Side-chain changes in a minibinder against a bacterial HIT family protein

The target was a bacterial HIT family protein: MTKISGDNPSDCLFCQWVAQGKAVAECGTVAAFNDGFPVTPGHLLIVPKRHVADGLALSQQEIRDSEELIRRLVGQIREDDPGVTGFNIGINIGRSAGQTVMHAHIHLIPRRDGDTDDPKGGVRGVIQGKRGY

The starting minibinder was: MKTKEEYKELFRKIQAEDLSPEETYEKLSEYSEDLKSEEFWKGYYEAQAEYLAKKNGKAYGGYTPKELAKYLEKNQQPPESILDLVQMMDQ

The two are predicted to dock like this:
Amino acid sequence: MTKISGDNPSDCLFCQWVAQGKAVAECGTVAAFNDGFPVTPGHLLIVPKRHVADGLALSQQEIRDSEELIRRLVGQIREDDPGVTGFNIGINIGRSAGQTVMHAHIHLIPRRDGDTDDPKGGVRGVIQGKRGY
Amino acid sequence: MKTKEEYKELFRKIQAEDLSPEETYEKLSEYSEDLKSEEFWKGYYEAQAEYLAKKNGKAYGGYTPKELAKYLEKNQQPPESILDLVQMMDQ
């Protein structure tokens, strides 16, 4: 059975995207891509150019570049789509937290008023049914 | 090679069966030459748009499935292998 996780750079979707110049934006050691299965319009992934699976193993430079790129993208998204009123930012680390592509990626998810019935709790909803409090 | 509608139906069935990435790869592995086809990708994006609109409803409020398919086609680039496609679908 073929493993789909992309453990090696030659089999990794994000490594291929970096090598092929598919980034929508870049900042130093990181690049941004449209999510292949976007939760909302404008959902982006911020991805280190280095092949590293664990988001906790990002270097300090990669973290700084990610912050800079995210701030730039948030500004651009708000400018292009005034309906965006908020964002969720998160990272899945490990299979138990839902990481499926084993190359670290930060989700930047634009949010719009009314895009869900009860948004209270935000990222607390990582476990179905436990978002509200 | 198949029509856009035949490819669309292929992806609709994969999505409805909620297949694992490995099962999806097995179903798609014979289509590696079809990745060159414009009809293949149009079928994929139309199926994806319908699935996302159904699954994420209010998150895509204001988009018809046709508009969402155009959004996806504009904002995503086709992967160059079946393995990459399956990884993209598993995001």

All the structures and effects that follow were predicted by a model, and none was verified by measurement.

We begin with Q15F/Q76F. If these changes were made, binding would probably be greatly improved. Binder position 15, in helix 1, went from no steady contact to packing against target F37. Loop residue 76 gave up hydrogen bonds to the target backbone at D35 and G36 but still lay against G36. Burying aromatic surface may explain the gain, and the pair became the incumbent.

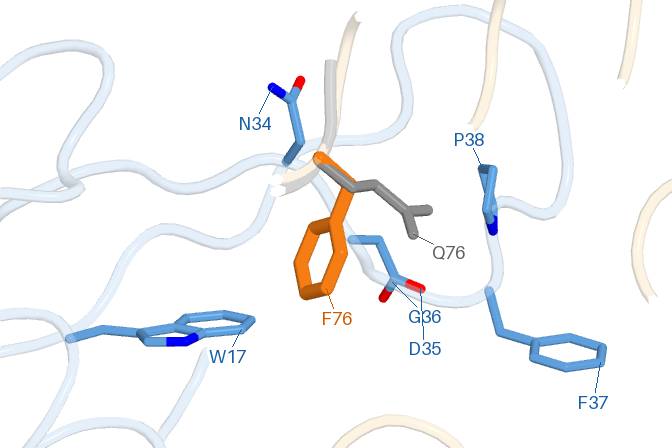
Q76F is shown near target W17 and N34 to P38, with the old side chain gray, the new one orange and target residues blue. Here and below, any dashes link polar atoms that lie close in one sampled model; a bond that most other predictions lack is treated as absent in the text.

What Q77E/D90S produced was tighter predicted binding. In the binder's loop, glutamate turned a simple contact with target K22 into a salt bridge. In helix 6, the smaller serine kept the hydrogen bonds to target T100. The charge pair is a plausible cause, though neither change was tested alone. Both were carried forward.

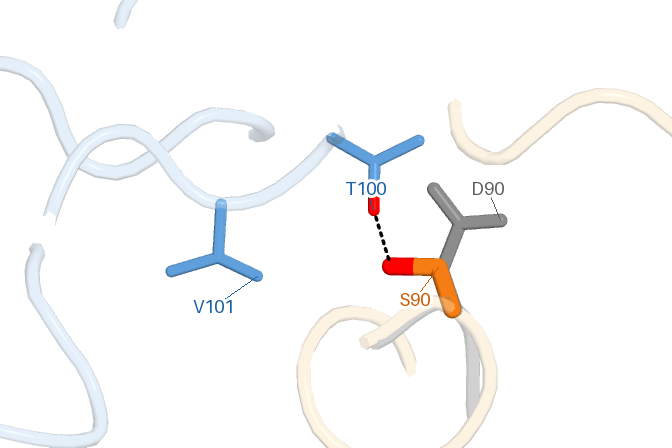
D90S is shown near target T100 and V101.

The D84I/S90V variant gave a large predicted loss of affinity. In helix 6, D84 had hydrogen-bonded to target Q16, and S90 to target T100. Neither new side chain can form such bonds, but the model could not place this binder reliably, so that explanation is tentative.

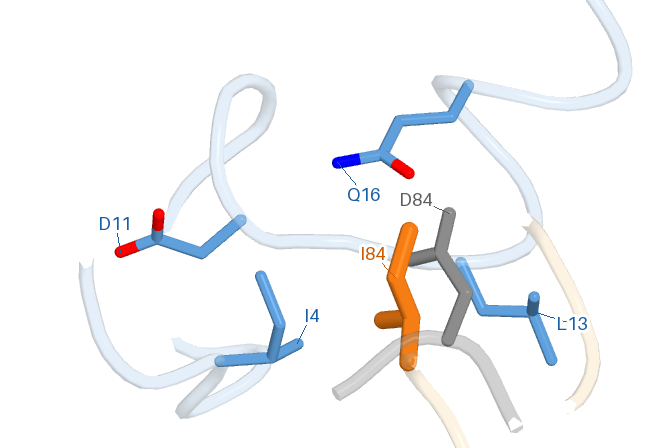
D84I is shown near target I4, D11, L13 and Q16.

Against the incumbent, the modelled binding of N56F/Q87A was judged far worse. Q87, in helix 6, had hydrogen-bonded to the target backbone at K3, I4, D11 and L13, whereas alanine merely touched L13. That loss probably outweighed any benefit from F56, in helix 4, settling against target V39.

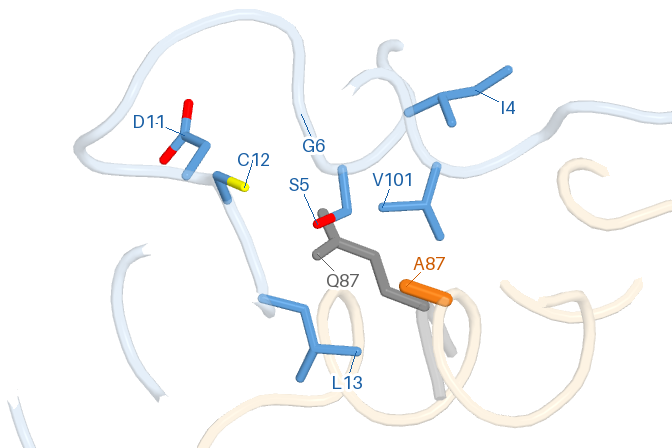
Q87A is shown near target I4, D11, L13 and V101.

With A59M/L72F applied, predicted binding was reduced. The loop methionine reached target T40 and D115, which alanine had only grazed, and made a backbone hydrogen bond with D115. Position 72, in helix 5, stayed against target P38. These contacts do not explain the decline.

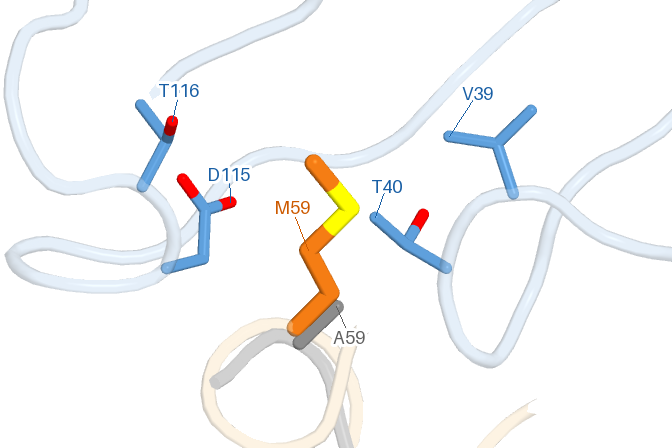
A59M is shown near target V39, T40, D115 and T116.

F15V/M88Q seemed to hurt badly in the model. The short valine nearly lost touch with target F37. In helix 6, glutamine kept methionine's contact with target G36 and added L13 and W17. Either the lost ring or a polar group among hydrophobic neighbors could have been responsible.

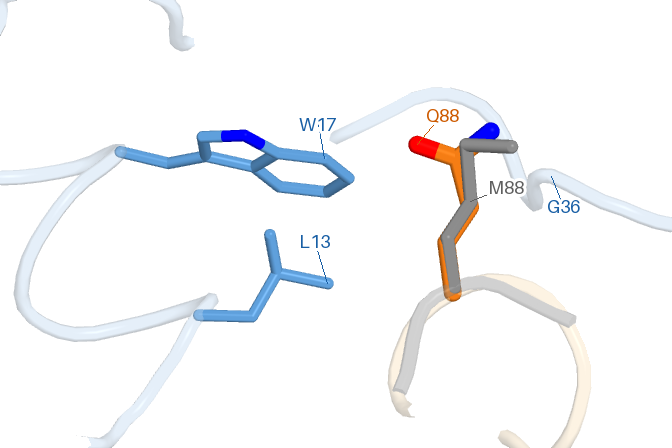
M88Q is shown near target L13, W17 and G36.

If D84N/Q87W were made, binding would be expected to suffer severely. Asparagine preserved the contacts with target L13 and Q16. Tryptophan spread over target I4, S5, T100 and V101 but made none of glutamine's bonds to the backbone, suggesting that bulk could not replace them.

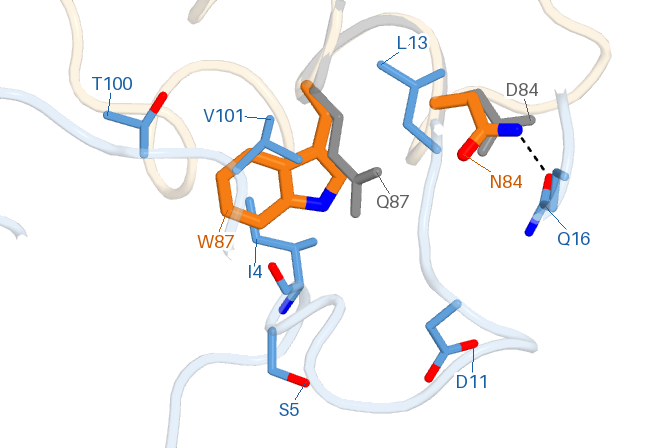
Q87W and D84N are shown near target I4, S5, L13, Q16, T100 and V101.

What F15L/Y51R produced was weaker predicted binding. Both positions still met target F37, and the arginine, in helix 4, even added a hydrogen bond to the backbone of target P38. Perhaps F37 preferred aromatic partners, though this trial removed two rings at once.

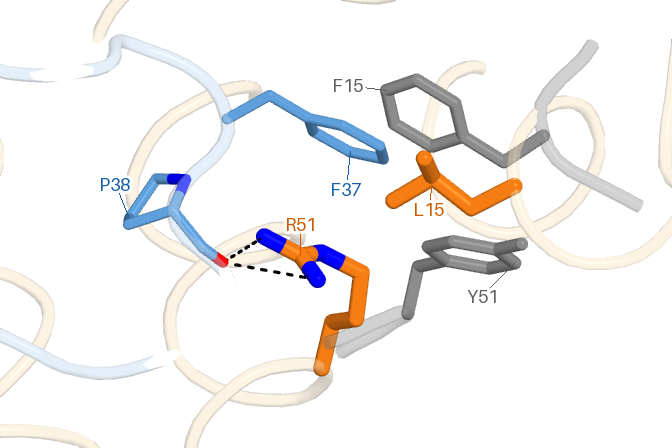
Y51R and F15L are shown near target F37 and P38.

The single change L52N led to a predicted loss of affinity. This helix 4 position touched target F37 before and after, so the likely cause was chemistry: a polar amide is a poorer partner than leucine for a phenyl ring.

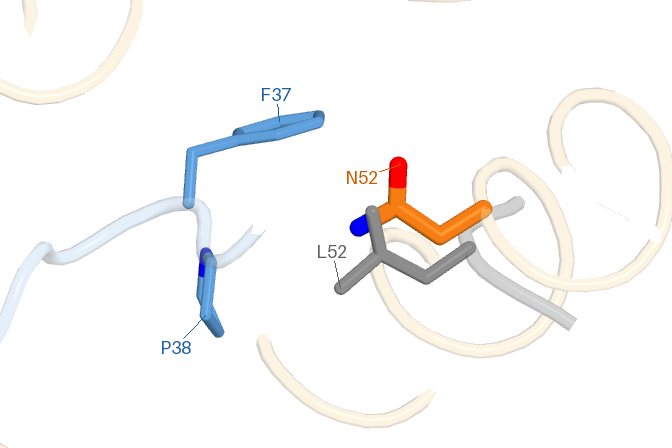
L52N is shown near target F37 and P38.

E22Q/F76A was compared with the incumbent, and its computed binding was about equivalent. Position 22, in helix 2, let go of target M1, and alanine lost the ring's contacts with target W17, D35 and G36. F76 thus looked dispensable, hinting that F15 mattered more in the first trial. The incumbent stayed.

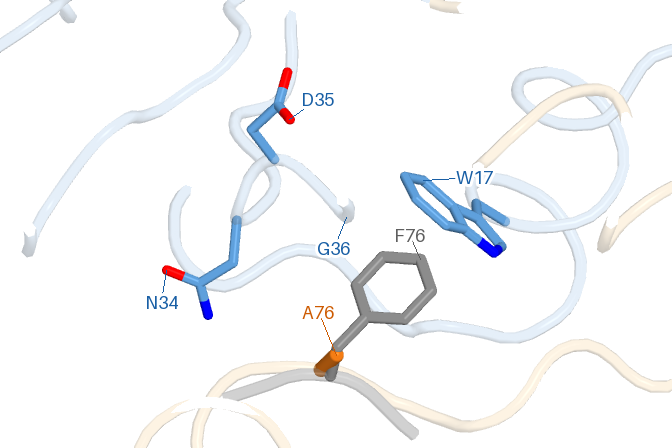
F76A is shown near target W17, N34, D35 and G36.

With Q87M applied, predicted binding was sharply reduced. Methionine is close to glutamine in size and rested against target I4 and L13, but it has no amide to bond with their backbone. Coming alone, this change gave the clearest evidence that those hydrogen bonds mattered.

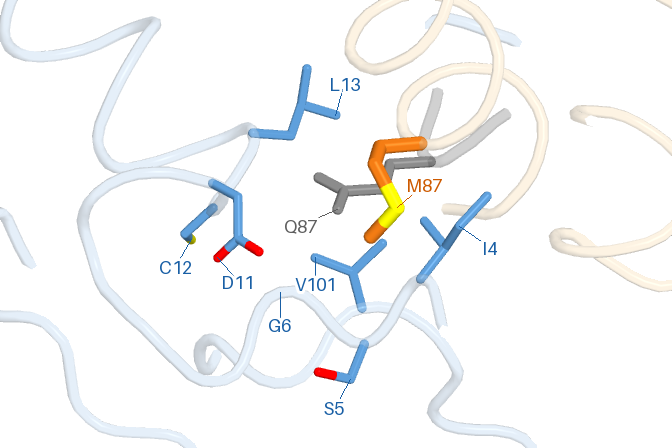
Q87M is shown near target I4, D11, L13 and V101.

N75D/Q91S seemed to do little to predicted binding. Position 75, in helix 5, lost its backbone hydrogen bond to target N34, while the binder's terminal residue kept target F14 and released L45. Neither lost contact appeared essential, and the pair was not kept.

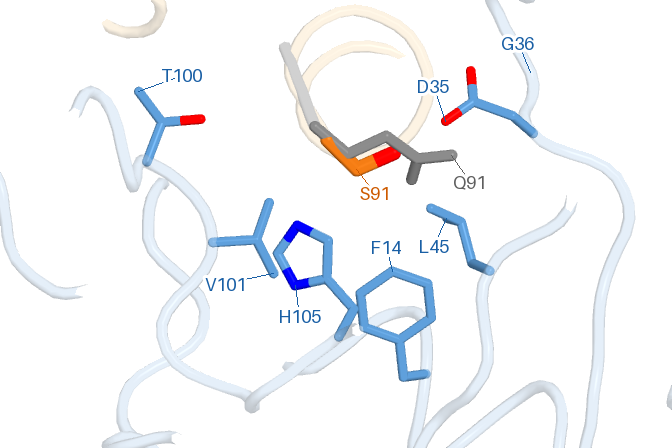
Q91S is shown near target F14, L45 and their neighbors.

If A59M/L83R were made, binding would be expected to weaken. Methionine again reached target T40 and D115. In helix 6, arginine formed a salt bridge with target D11 but abandoned leucine's contacts with K3 and I4, and binder Q87 lost its bond to target K3. The bridge may have been a poor trade, although A59M could also have contributed.

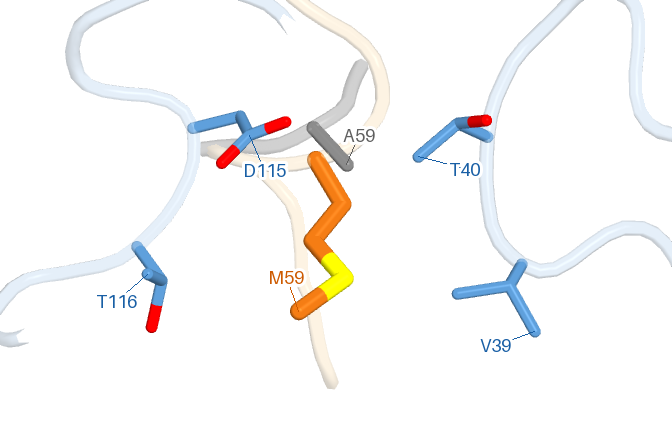
A59M is shown near target V39, T40, D115 and T116.

What N56Y produced was tighter predicted binding. Asparagine had only brushed target V39, whereas tyrosine lay against it, and nearby binder L52 gained contact with target P38. The ring probably covered this hydrophobic patch more fully. This variant became the incumbent.

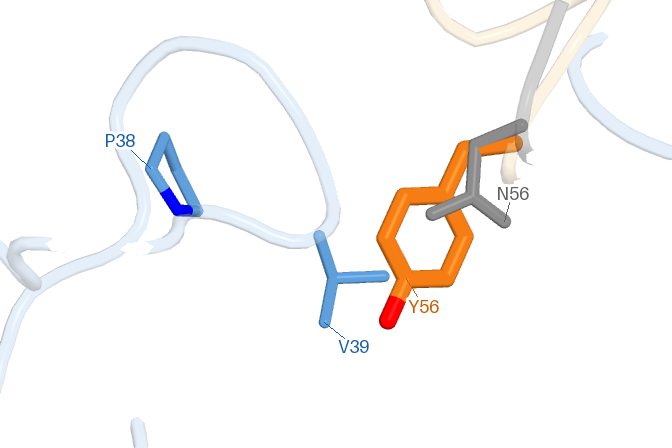
N56Y is shown near target P38 and V39.

The Y44R/L72I variant showed a large predicted drop in affinity. Position 44, in helix 4, only skirted target G36 and F37 with either residue. Isoleucine, which branches nearer the backbone than leucine, lost hold of target P38. That loss, or a new charge disturbing the binder's own packing, might account for the result.

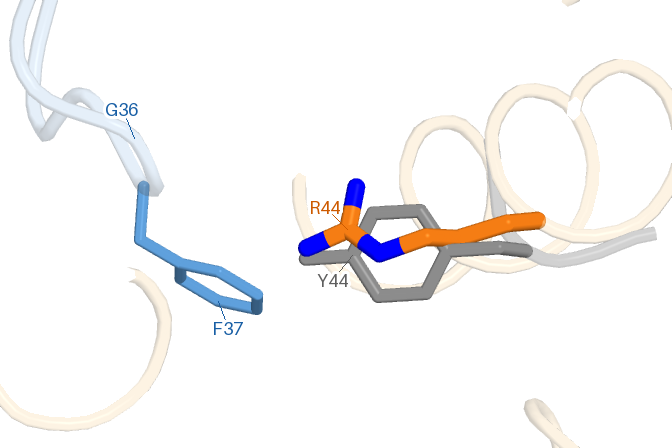
Y44R is shown near target G36 and F37.

Set against the incumbent, A59S was judged worse in modelled binding. Serine kept the backbone bond with target D115 and added a hydrogen bond to the backbone of target V39. However, binder L52 and Y56 lost their contacts with target P38 and V39 respectively, so the extra bond may have cost more in packing than it returned.

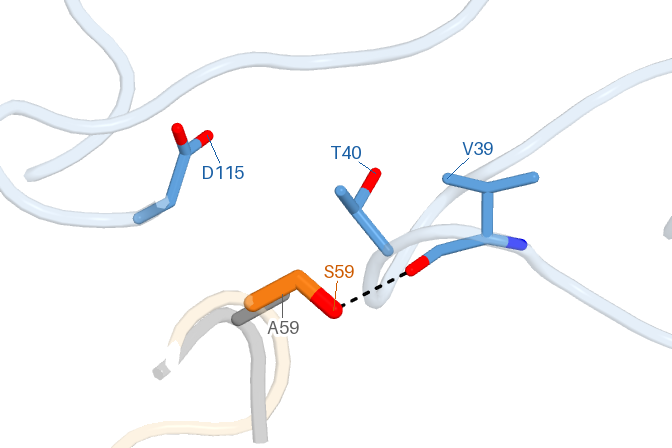
A59S is shown near target V39, T40 and D115.

With Y60H/L72F applied, predicted binding fell steeply. The loop histidine kept tyrosine's contacts along target P38 to P41 and added a bond to the V39 backbone, while F72 still met target P38. Yet binder Y71 lost both its contact with target P41 and its bond to G42, suggesting that the changes unsettled a neighbor.

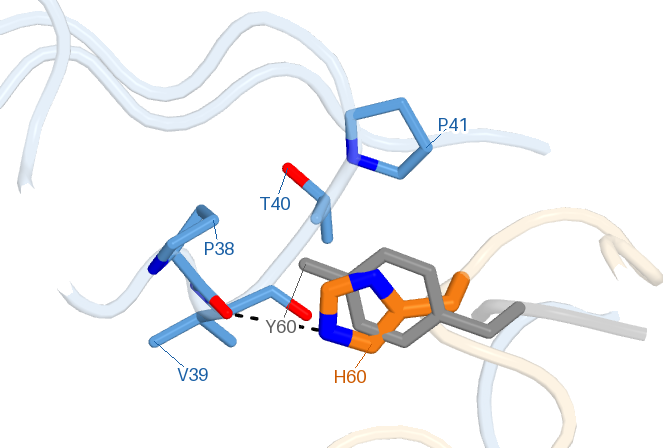
Y60H is shown near target P38, V39, T40 and P41.

The Y63L change seemed to hurt predicted binding. This loop tyrosine had rested on target P41, and leucine made no lasting contact. Aromatic rings stack well on proline, and the shorter side chain probably could not reach.

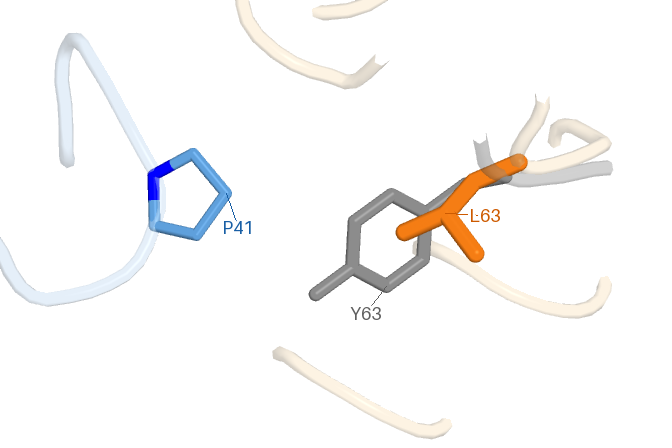
Y63L is shown near target P41.

If Q48N/E77P were made, binding would be expected to deteriorate greatly. In helix 4, the shorter asparagine still touched target F37 but lost the hydrogen bond to the G36 backbone. Proline removed the salt bridge with target K22 and may have strained the binder's loop. Either change could have dominated.

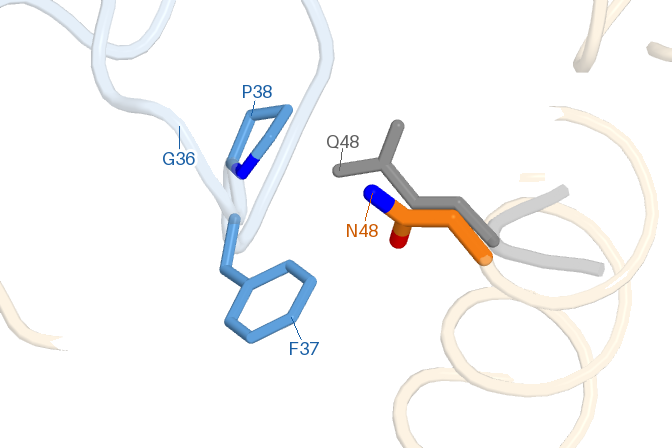
Q48N is shown near target G36, F37 and P38.

The best design overall carried Q15F/N56Y/Q76F/Q77E/D90S. It had a confidently modelled interface and was predicted to bind far better than the start.

Its sequence was: MKTKEEYKELFRKIFAEDLSPEETYEKLSEYSEDLKSEEFWKGYYEAQAEYLAKKYGKAYGGYTPKELAKYLEKNFEPPESILDLVQMMSQ

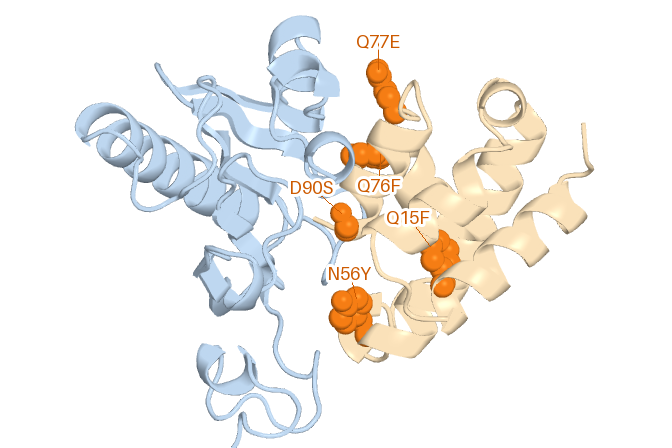
The whole final complex is shown with the target pale blue, the binder pale orange and the side chains that differ from the start as orange spheres.

So what does this target want from a binder? The predictions favored glutamine at binder position 87, bonding to the target backbone at K3, I4, D11 and L13. They also favored a hydrophobic, largely aromatic cover over target F37 to P41. Single changes supported binder L52, Y56 and Y63 there, while support for F15, Y51, Y60 and L72 came only from paired changes. The same caution applies to the favored polar pairings: binder Q48 with target G36, binder E77 with target K22, and binder S90 with target T100.

Binder positions 22, 75, 76 and 91 appeared tolerant. The predictions argued against replacing Q87, enlarging A59, or putting a polar side chain at binder position 52, and against adding a hydrogen bond or salt bridge at the expense of existing packing.